The target is LolSOBPb, a protein from sand flies (Phlebotominae), and the binder is a 69-residue minibinder.

Target sequence: MRYQYFILFAFFFLAYQTRAESPQRKCLRELEGTQVNCITYCTYNHYGFTNKNYKITKKHIEKFRDILIEYKAIPLSDNSKITNHIKACAKKAKSKVSNTTEEKCEKLVEYYKCVVDGKTLSWNLYAKVIDKYDKTFNV

Starting design: MTAKEFAEKFKEKGKKSPKGNKSLDSSIAVFQELFAFADSKEEKERVVRSFQIWFKKNGFSDLLKEILS

Structure prediction before any mutation:
Amino acid sequence: MRYQYFILFAFFFLAYQTRAESPQRKCLRELEGTQVNCITYCTYNHYGFTNKNYKITKKHIEKFRDILIEYKAIPLSDNSKITNHIKACAKKAKSKVSNTTEEKCEKLVEYYKCVVDGKTLSWNLYAKVIDKYDKTFNV
Amino acid sequence: MTAKEFAEKFKEKGKKSPKGNKSLDSSIAVFQELFAFADSKEEKERVVRSFQIWFKKNGFSDLLKEILS
Repeated sequence: MRYQYFILFAFFFLAYQTRAESPQRKCLRELEGTQVNCITYCTYNHYGFTNKNYKITKKHIEKFRDILIEYKAIPLSDNSKITNHIKACAKKAKSKVSNTTEEKCEKLVEYYKCVVDGKTLSWNLYAKVIDKYDKTFNV
Repeated sequence: MTAKEFAEKFKEKGKKSPKGNKSLDSSIAVFQELFAFADSKEEKERVVRSFQIWFKKNGFSDLLKEILS
């Protein structure tokens, strides 16, 4: 009886682990093959970098900055520099007209590309931080 | 073609694409991120297949054939 319960517990534990998903895995699974340009919106919504209405508020900009600093892509001494950079990218994305879901998704891809410009924030540093941050979620 | 070879050719074609195709430019950026984050050969192959399907559905079949040639 006790051995039988350990076997059942191990099975449920394994089943739980196989269903755990990060935002990147979930968003890929939901959008692959059809709406791949919306994957950035999907992950950024989970991360707190945008809301469900494709809008980037002050709170979302500060979250993005805070994650980059916490995971050491940007030193704390550059807090103002990175904040102003992300604000500028958000303003640029906001100024573009978008009417369809695809166009709104593409604006968030442009926002990502603007933030990760290879100068203020390199892609390699961004990728390391986002890979770690993404894996802290179970969605 | 291997998933790595596809990724390299896709990245190269993106640099030479006519400007003004926002959907294609966006797909290149998203692909680069997802391919880099894929932790296994199987996951990298899934990312490649997902974007190949998207190309076929979104009018980029000729570009896909060029990459695969």

Binder helix 2 lies along the target, with Ser23 and Ser27 hydrogen bonding to target Asn37, Val30 resting on target Val109, and Phe37 nestled among target Gln24, Ala127, Ile130 and Asp131. Binder helix 3 covers the target stretch from Glu32 to Val36. All structures and outcomes here are computed predictions, not laboratory measurements.

## Step 1: S27D, F37W, D39H, S50G

Together, S27D, F37W, D39H and S50G sharply reduce predicted binding. The original residues contact target Asn37, the Ile130 patch, Lys135 and Glu32, respectively. The variant cannot be placed reliably, so the cause is unresolved and the starting design stays.

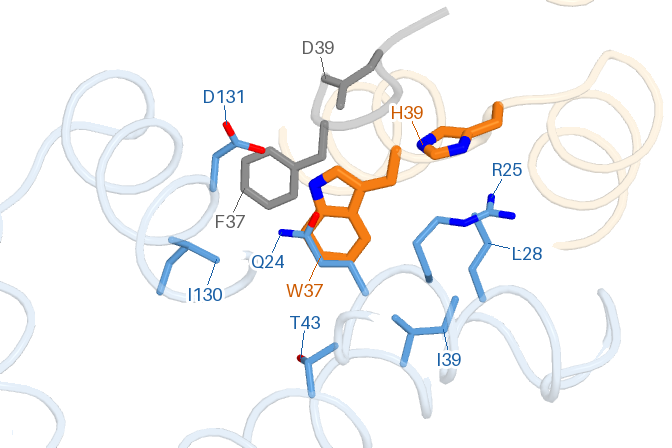
F37W and D39H near target Gln24, Arg25, Ile130 and Asp131, with old side chains gray, new ones orange and target residues blue. Dashes in these pictures mark polar contacts in a single prediction; some don't hold up in repeat predictions, and the text doesn't count them.

## Step 2: S23H

S23H weakens the modelled interaction and is dropped. Histidine keeps serine's hydrogen bonds to target Asn37 and Glu106 and adds one to Glu102, so the contacts do not explain the loss.

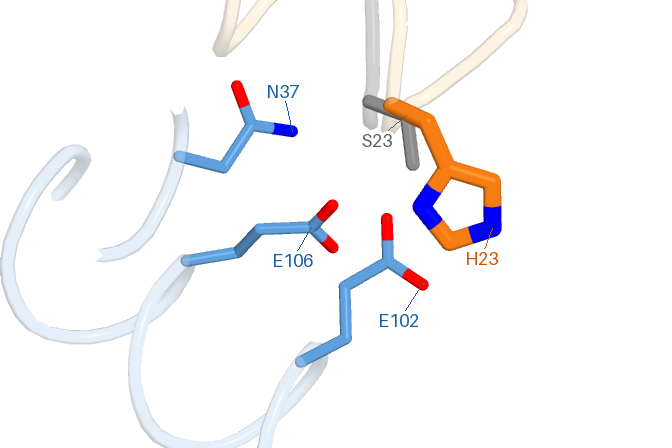
S23H beside target Asn37, Glu102 and Glu106.

## Step 3: K22R, S26A, D39E, K57N

With K22R, S26A, D39E and K57N, predicted affinity rises. Where binder Lys22 only grazes target Glu106, arginine lies against it, forms a salt bridge with target Glu110 and hydrogen bonds to the backbone of target Val97. Binder Ala26 trades target Asn37 for Glu106, while positions 39 and 57 change little. No single substitution can be credited, and all four carry forward.

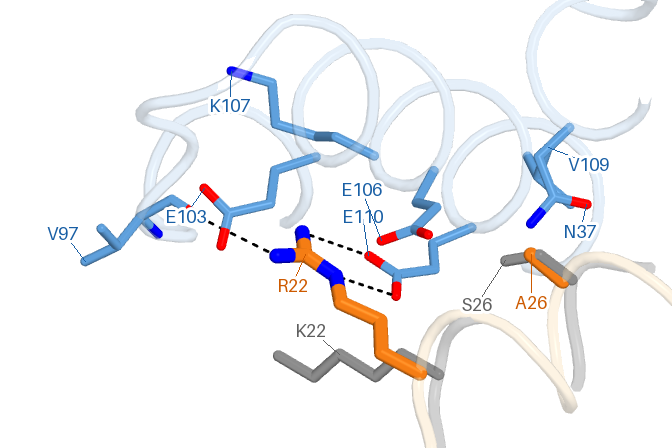
K22R and S26A with target Val97, Glu106, Val109 and Glu110.

## Step 4: R22D, F37L, I53K, W54F

The set R22D, F37L, I53K and W54F is predicted to destabilize the complex greatly and is discarded. Arginine's bonds vanish, binder Leu37 loses target Gln24, Ile130 and Asp131, and binder Phe54 gives up tryptophan's packing on target Thr34 and Val36. Shrinking two aromatic side chains may leave too little surface buried.

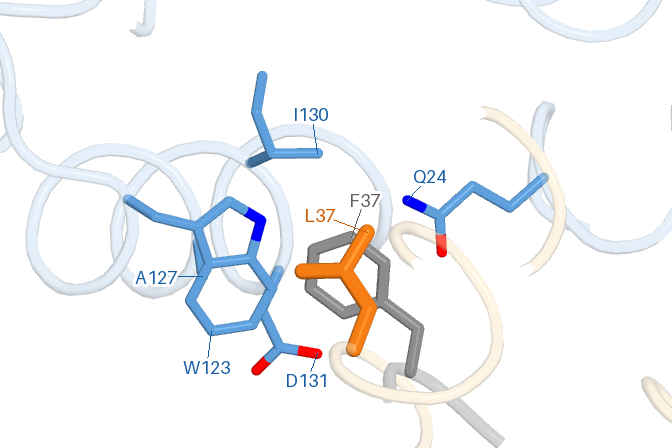
F37L among target Gln24, Trp123, Ala127 and Ile130.

## Step 5: L34Q

L34Q leaves predicted binding essentially unchanged and is not kept. Glutamine still rests on target Ile39 and adds a hydrogen bond to target Gln24, which perhaps just repays the cost of partly burying an amide.

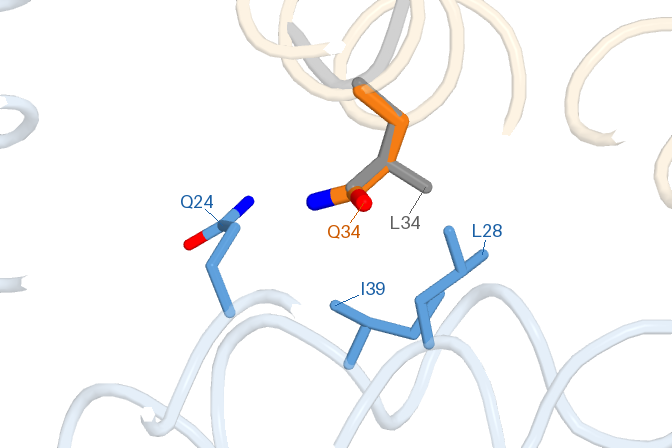
L34Q next to target Gln24, Leu28 and Ile39.

## Step 6: V30Q

Predicted affinity falls steeply with V30Q, so valine stays. It makes a hydrophobic contact with target Val109, where a longer, polar side chain probably fits poorly, though the variant has no dependable pose to inspect.

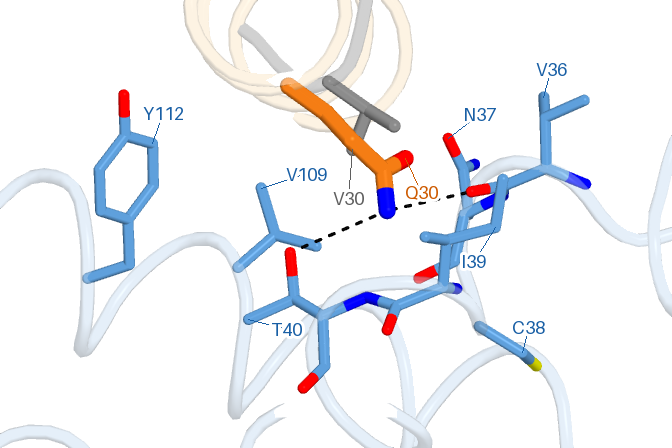
V30Q amid target Asn37, Ile39, Val109 and Tyr112.

## Step 7: S27Y, V30F, E33I, F51L

Combining S27Y, V30F, E33I and F51L makes predicted binding far weaker, and none is retained. The model finds no convincing placement. Aromatic rings replace small residues facing target Asn37 and Val109, so crowding is plausible.

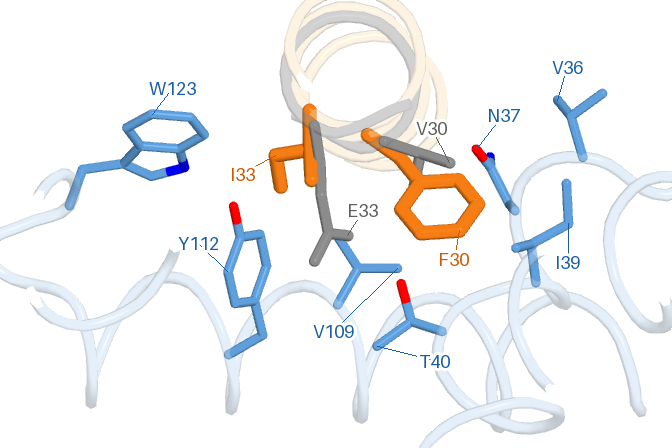
V30F and E33I, laid onto the earlier design's pose, near target Ile39, Val109 and Tyr112.

## Step 8: F55L

F55L is predicted to stabilize the complex and joins the best design so far. Neither residue at this helix 3 position touches the target consistently. Elsewhere, binder Val30 gains contact with target Ile39 and binder Trp54 loses target Thr34, suggesting an indirect effect on how the helices settle.

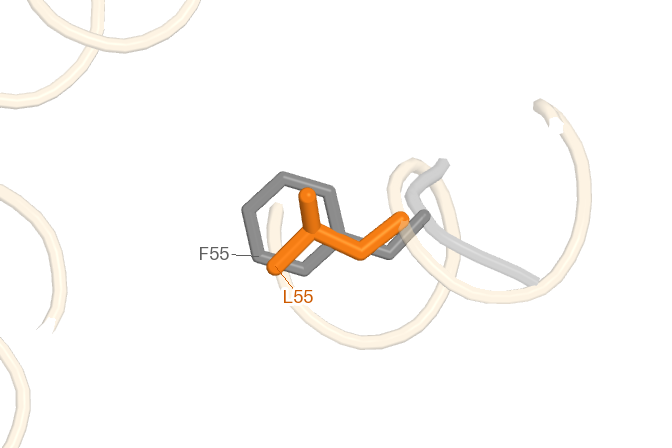
F55L, with no target residue close enough to draw.

## Step 9: S61G

Predicted affinity holds about level with S61G, and serine stays. This helix 4 position makes no lasting target contact with either residue.

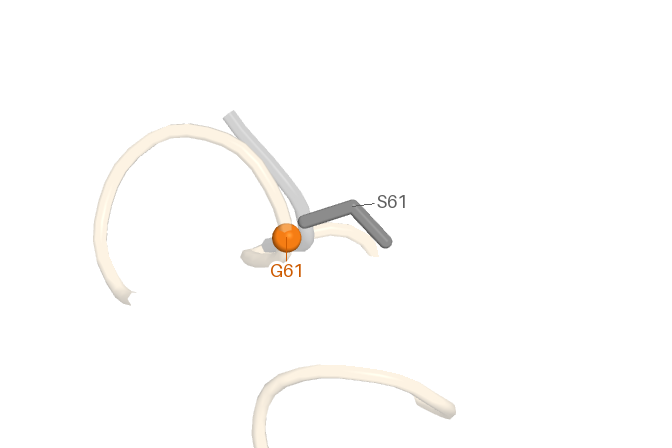
S61G, with no target residue within drawing range.

## Step 10: R22E, F37H, E39L, E43D

The modelled interaction gets weaker with R22E, F37H, E39L and E43D, which are set aside. Binder Glu22 pairs with target Lys96 but sits near the like charge of target Glu106, and binder Leu39 forfeits the salt bridge to target Lys135. Binder His37 and Asp43 keep their predecessors' partners, the Ile130 patch and Arg25 of the target. Lost charge pairing or a more polar ring could contribute.

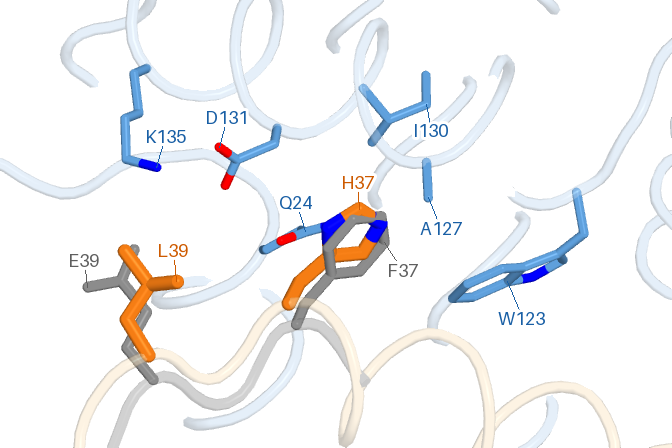
F37H and E39L by target Ala127, Ile130, Asp131 and Lys135.

## Step 11: R22Y, E39Q, F51Y, N57R

R22Y, E39Q, F51Y and N57R reduce predicted binding greatly and are not adopted. Binder positions 22 and 39 lose their salt bridges, although binder Arg57 gains a hydrogen bond to the backbone of target Gly33. Binder Tyr51 still meets target Val36, but its hydroxyl may be costly to bury.

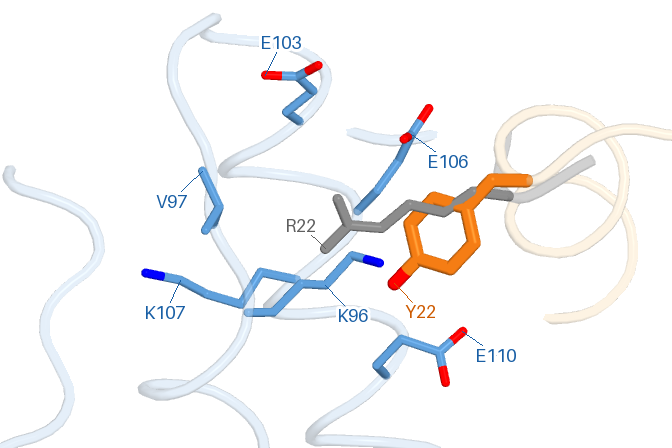
R22Y facing target Val97, Glu106 and Glu110.

## Step 12: R22I, A26K, F37Y, F51V

After R22I, A26K, F37Y and F51V, predicted binding is much weaker, and the set is dropped. No trustworthy pose emerges. Lysine may be too long for alanine's place against target Val109, and valine too short to replace phenylalanine on target Val36.

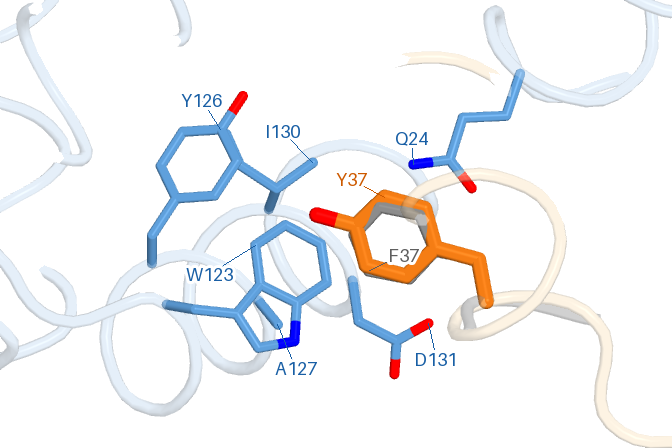
F37Y, overlaid on the earlier design's pose, with target Gln24, Ala127, Ile130 and Asp131.

## Step 13: S23T, A29S, V30L, F51L

S23T, A29S, V30L and F51L cause a large fall in predicted affinity and go no further. These modest changes alter residues that contact target Asn37, Lys113, Val109 and Val36, respectively. The fit may depend on exact shape, but the variant's placement is uncertain.

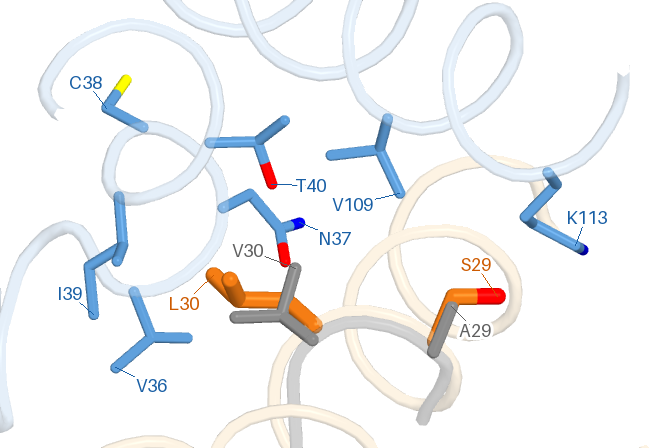
V30L and A29S, set on the earlier design's pose, near target Ile39, Val109 and Lys113.

## Step 14: S50D

S50D is predicted to destabilize the complex severely, so serine remains. It sits against target Glu32, where aspartate would add both bulk and a repelling charge. That is an inference, since the variant does not dock reliably.

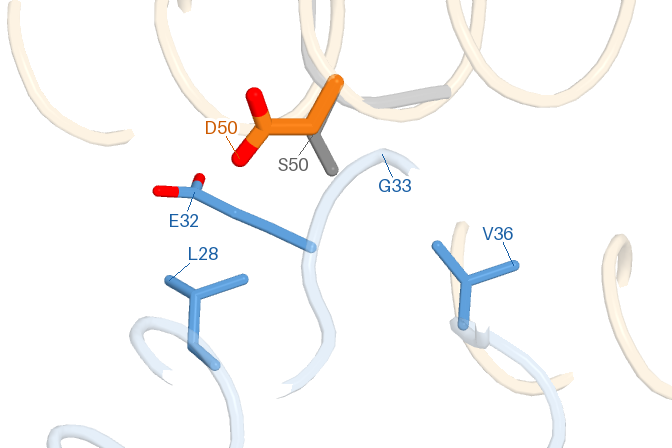
S50D, superimposed on the earlier design's pose, beside target Glu32, Gly33 and Val36.

## Step 15: S27A

With S27A, predicted binding is about the same, and the best design so far stands. The hydrogen bond to target Asn37 comes from the binder's backbone, so it survives removal of the hydroxyl.

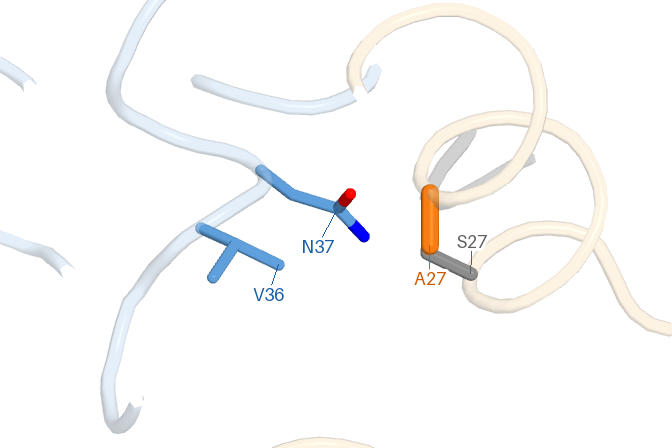
S27A alongside target Val36 and Asn37.

## Step 16: E43K

E43K makes the modelled interaction far weaker and is discarded. A salt bridge from helix 3 to target Arg25 becomes a meeting of two positive charges, the likely cause. Binder Arg22 and Phe37 also lose packing against target Glu110 and Asp131, respectively.

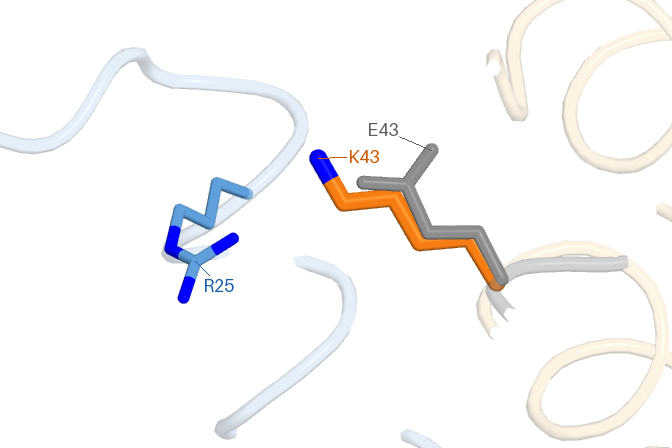
E43K opposite target Arg25.

## Step 17: P18A, S27A, L34Q, K44E

Predicted binding is improved by P18A, S27A, L34Q and K44E, and all four carry forward. Binder Gln34 adds a hydrogen bond to target Gln24, and new salt bridges join binder Asp25 to target Lys113 and binder Glu39 to target Arg25. S27A and L34Q are each neutral alone in earlier steps, and positions 18 and 44 have no steady partner on the target, so the gain may be indirect or depend on the combination.

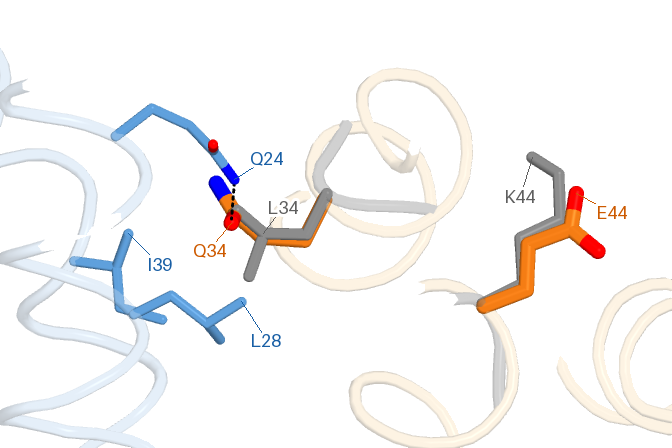
L34Q and K44E with target Gln24, Leu28 and Ile39.

## Step 18: R22D

R22D hardly moves predicted affinity, so arginine stays. Aspartate gives up the bonds to target Val97, Glu106 and Glu110 but pairs with target Lys96, which may compensate. Arginine's contacts appear dispensable in this design.

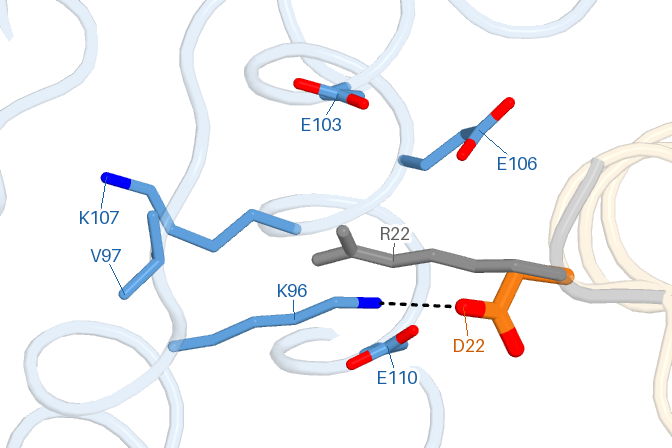
R22D among target Lys96, Val97, Glu106 and Glu110.

## The final design

The best design overall comes from step 17, with far stronger predicted binding than the start. It carries P18A, K22R, S26A, S27A, L34Q, D39E, K44E, F55L and K57N.

Final sequence: MTAKEFAEKFKEKGKKSAKGNRSLDAAIAVFQEQFAFAESKEEEERVVRSFQIWLKNNGFSDLLKEILS

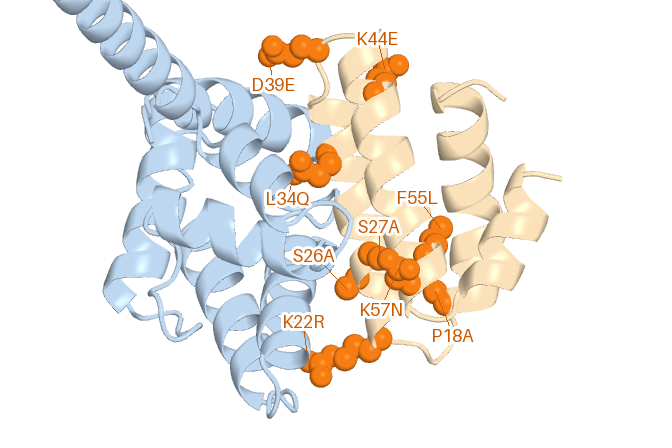
The final complex, with the target pale blue, the binder pale orange and side chains that differ from the start as orange spheres.

## What the target wants

On binder helix 2, the predictions favor small residues at 23, 26 and 27, facing target Asn37, Glu106 and Val109, and a compact hydrophobic valine at 30. Position 34 accepts leucine or glutamine, and position 22 can pair with target residues of either charge. On helix 3, they favor an acid at 43 for target Arg25, a small neutral residue at 50 beside target Glu32, and leucine at 55, away from the interface.

Binder Phe37, Phe51 and Trp54 supply aromatic packing, and Glu39 pairs with target Arg25 and Lys135. All look worth keeping, though they are only ever changed in groups. The clearest things to avoid are a long polar side chain at 30, a positive charge at 43, a negative charge at 50 and, less severely, histidine at 23.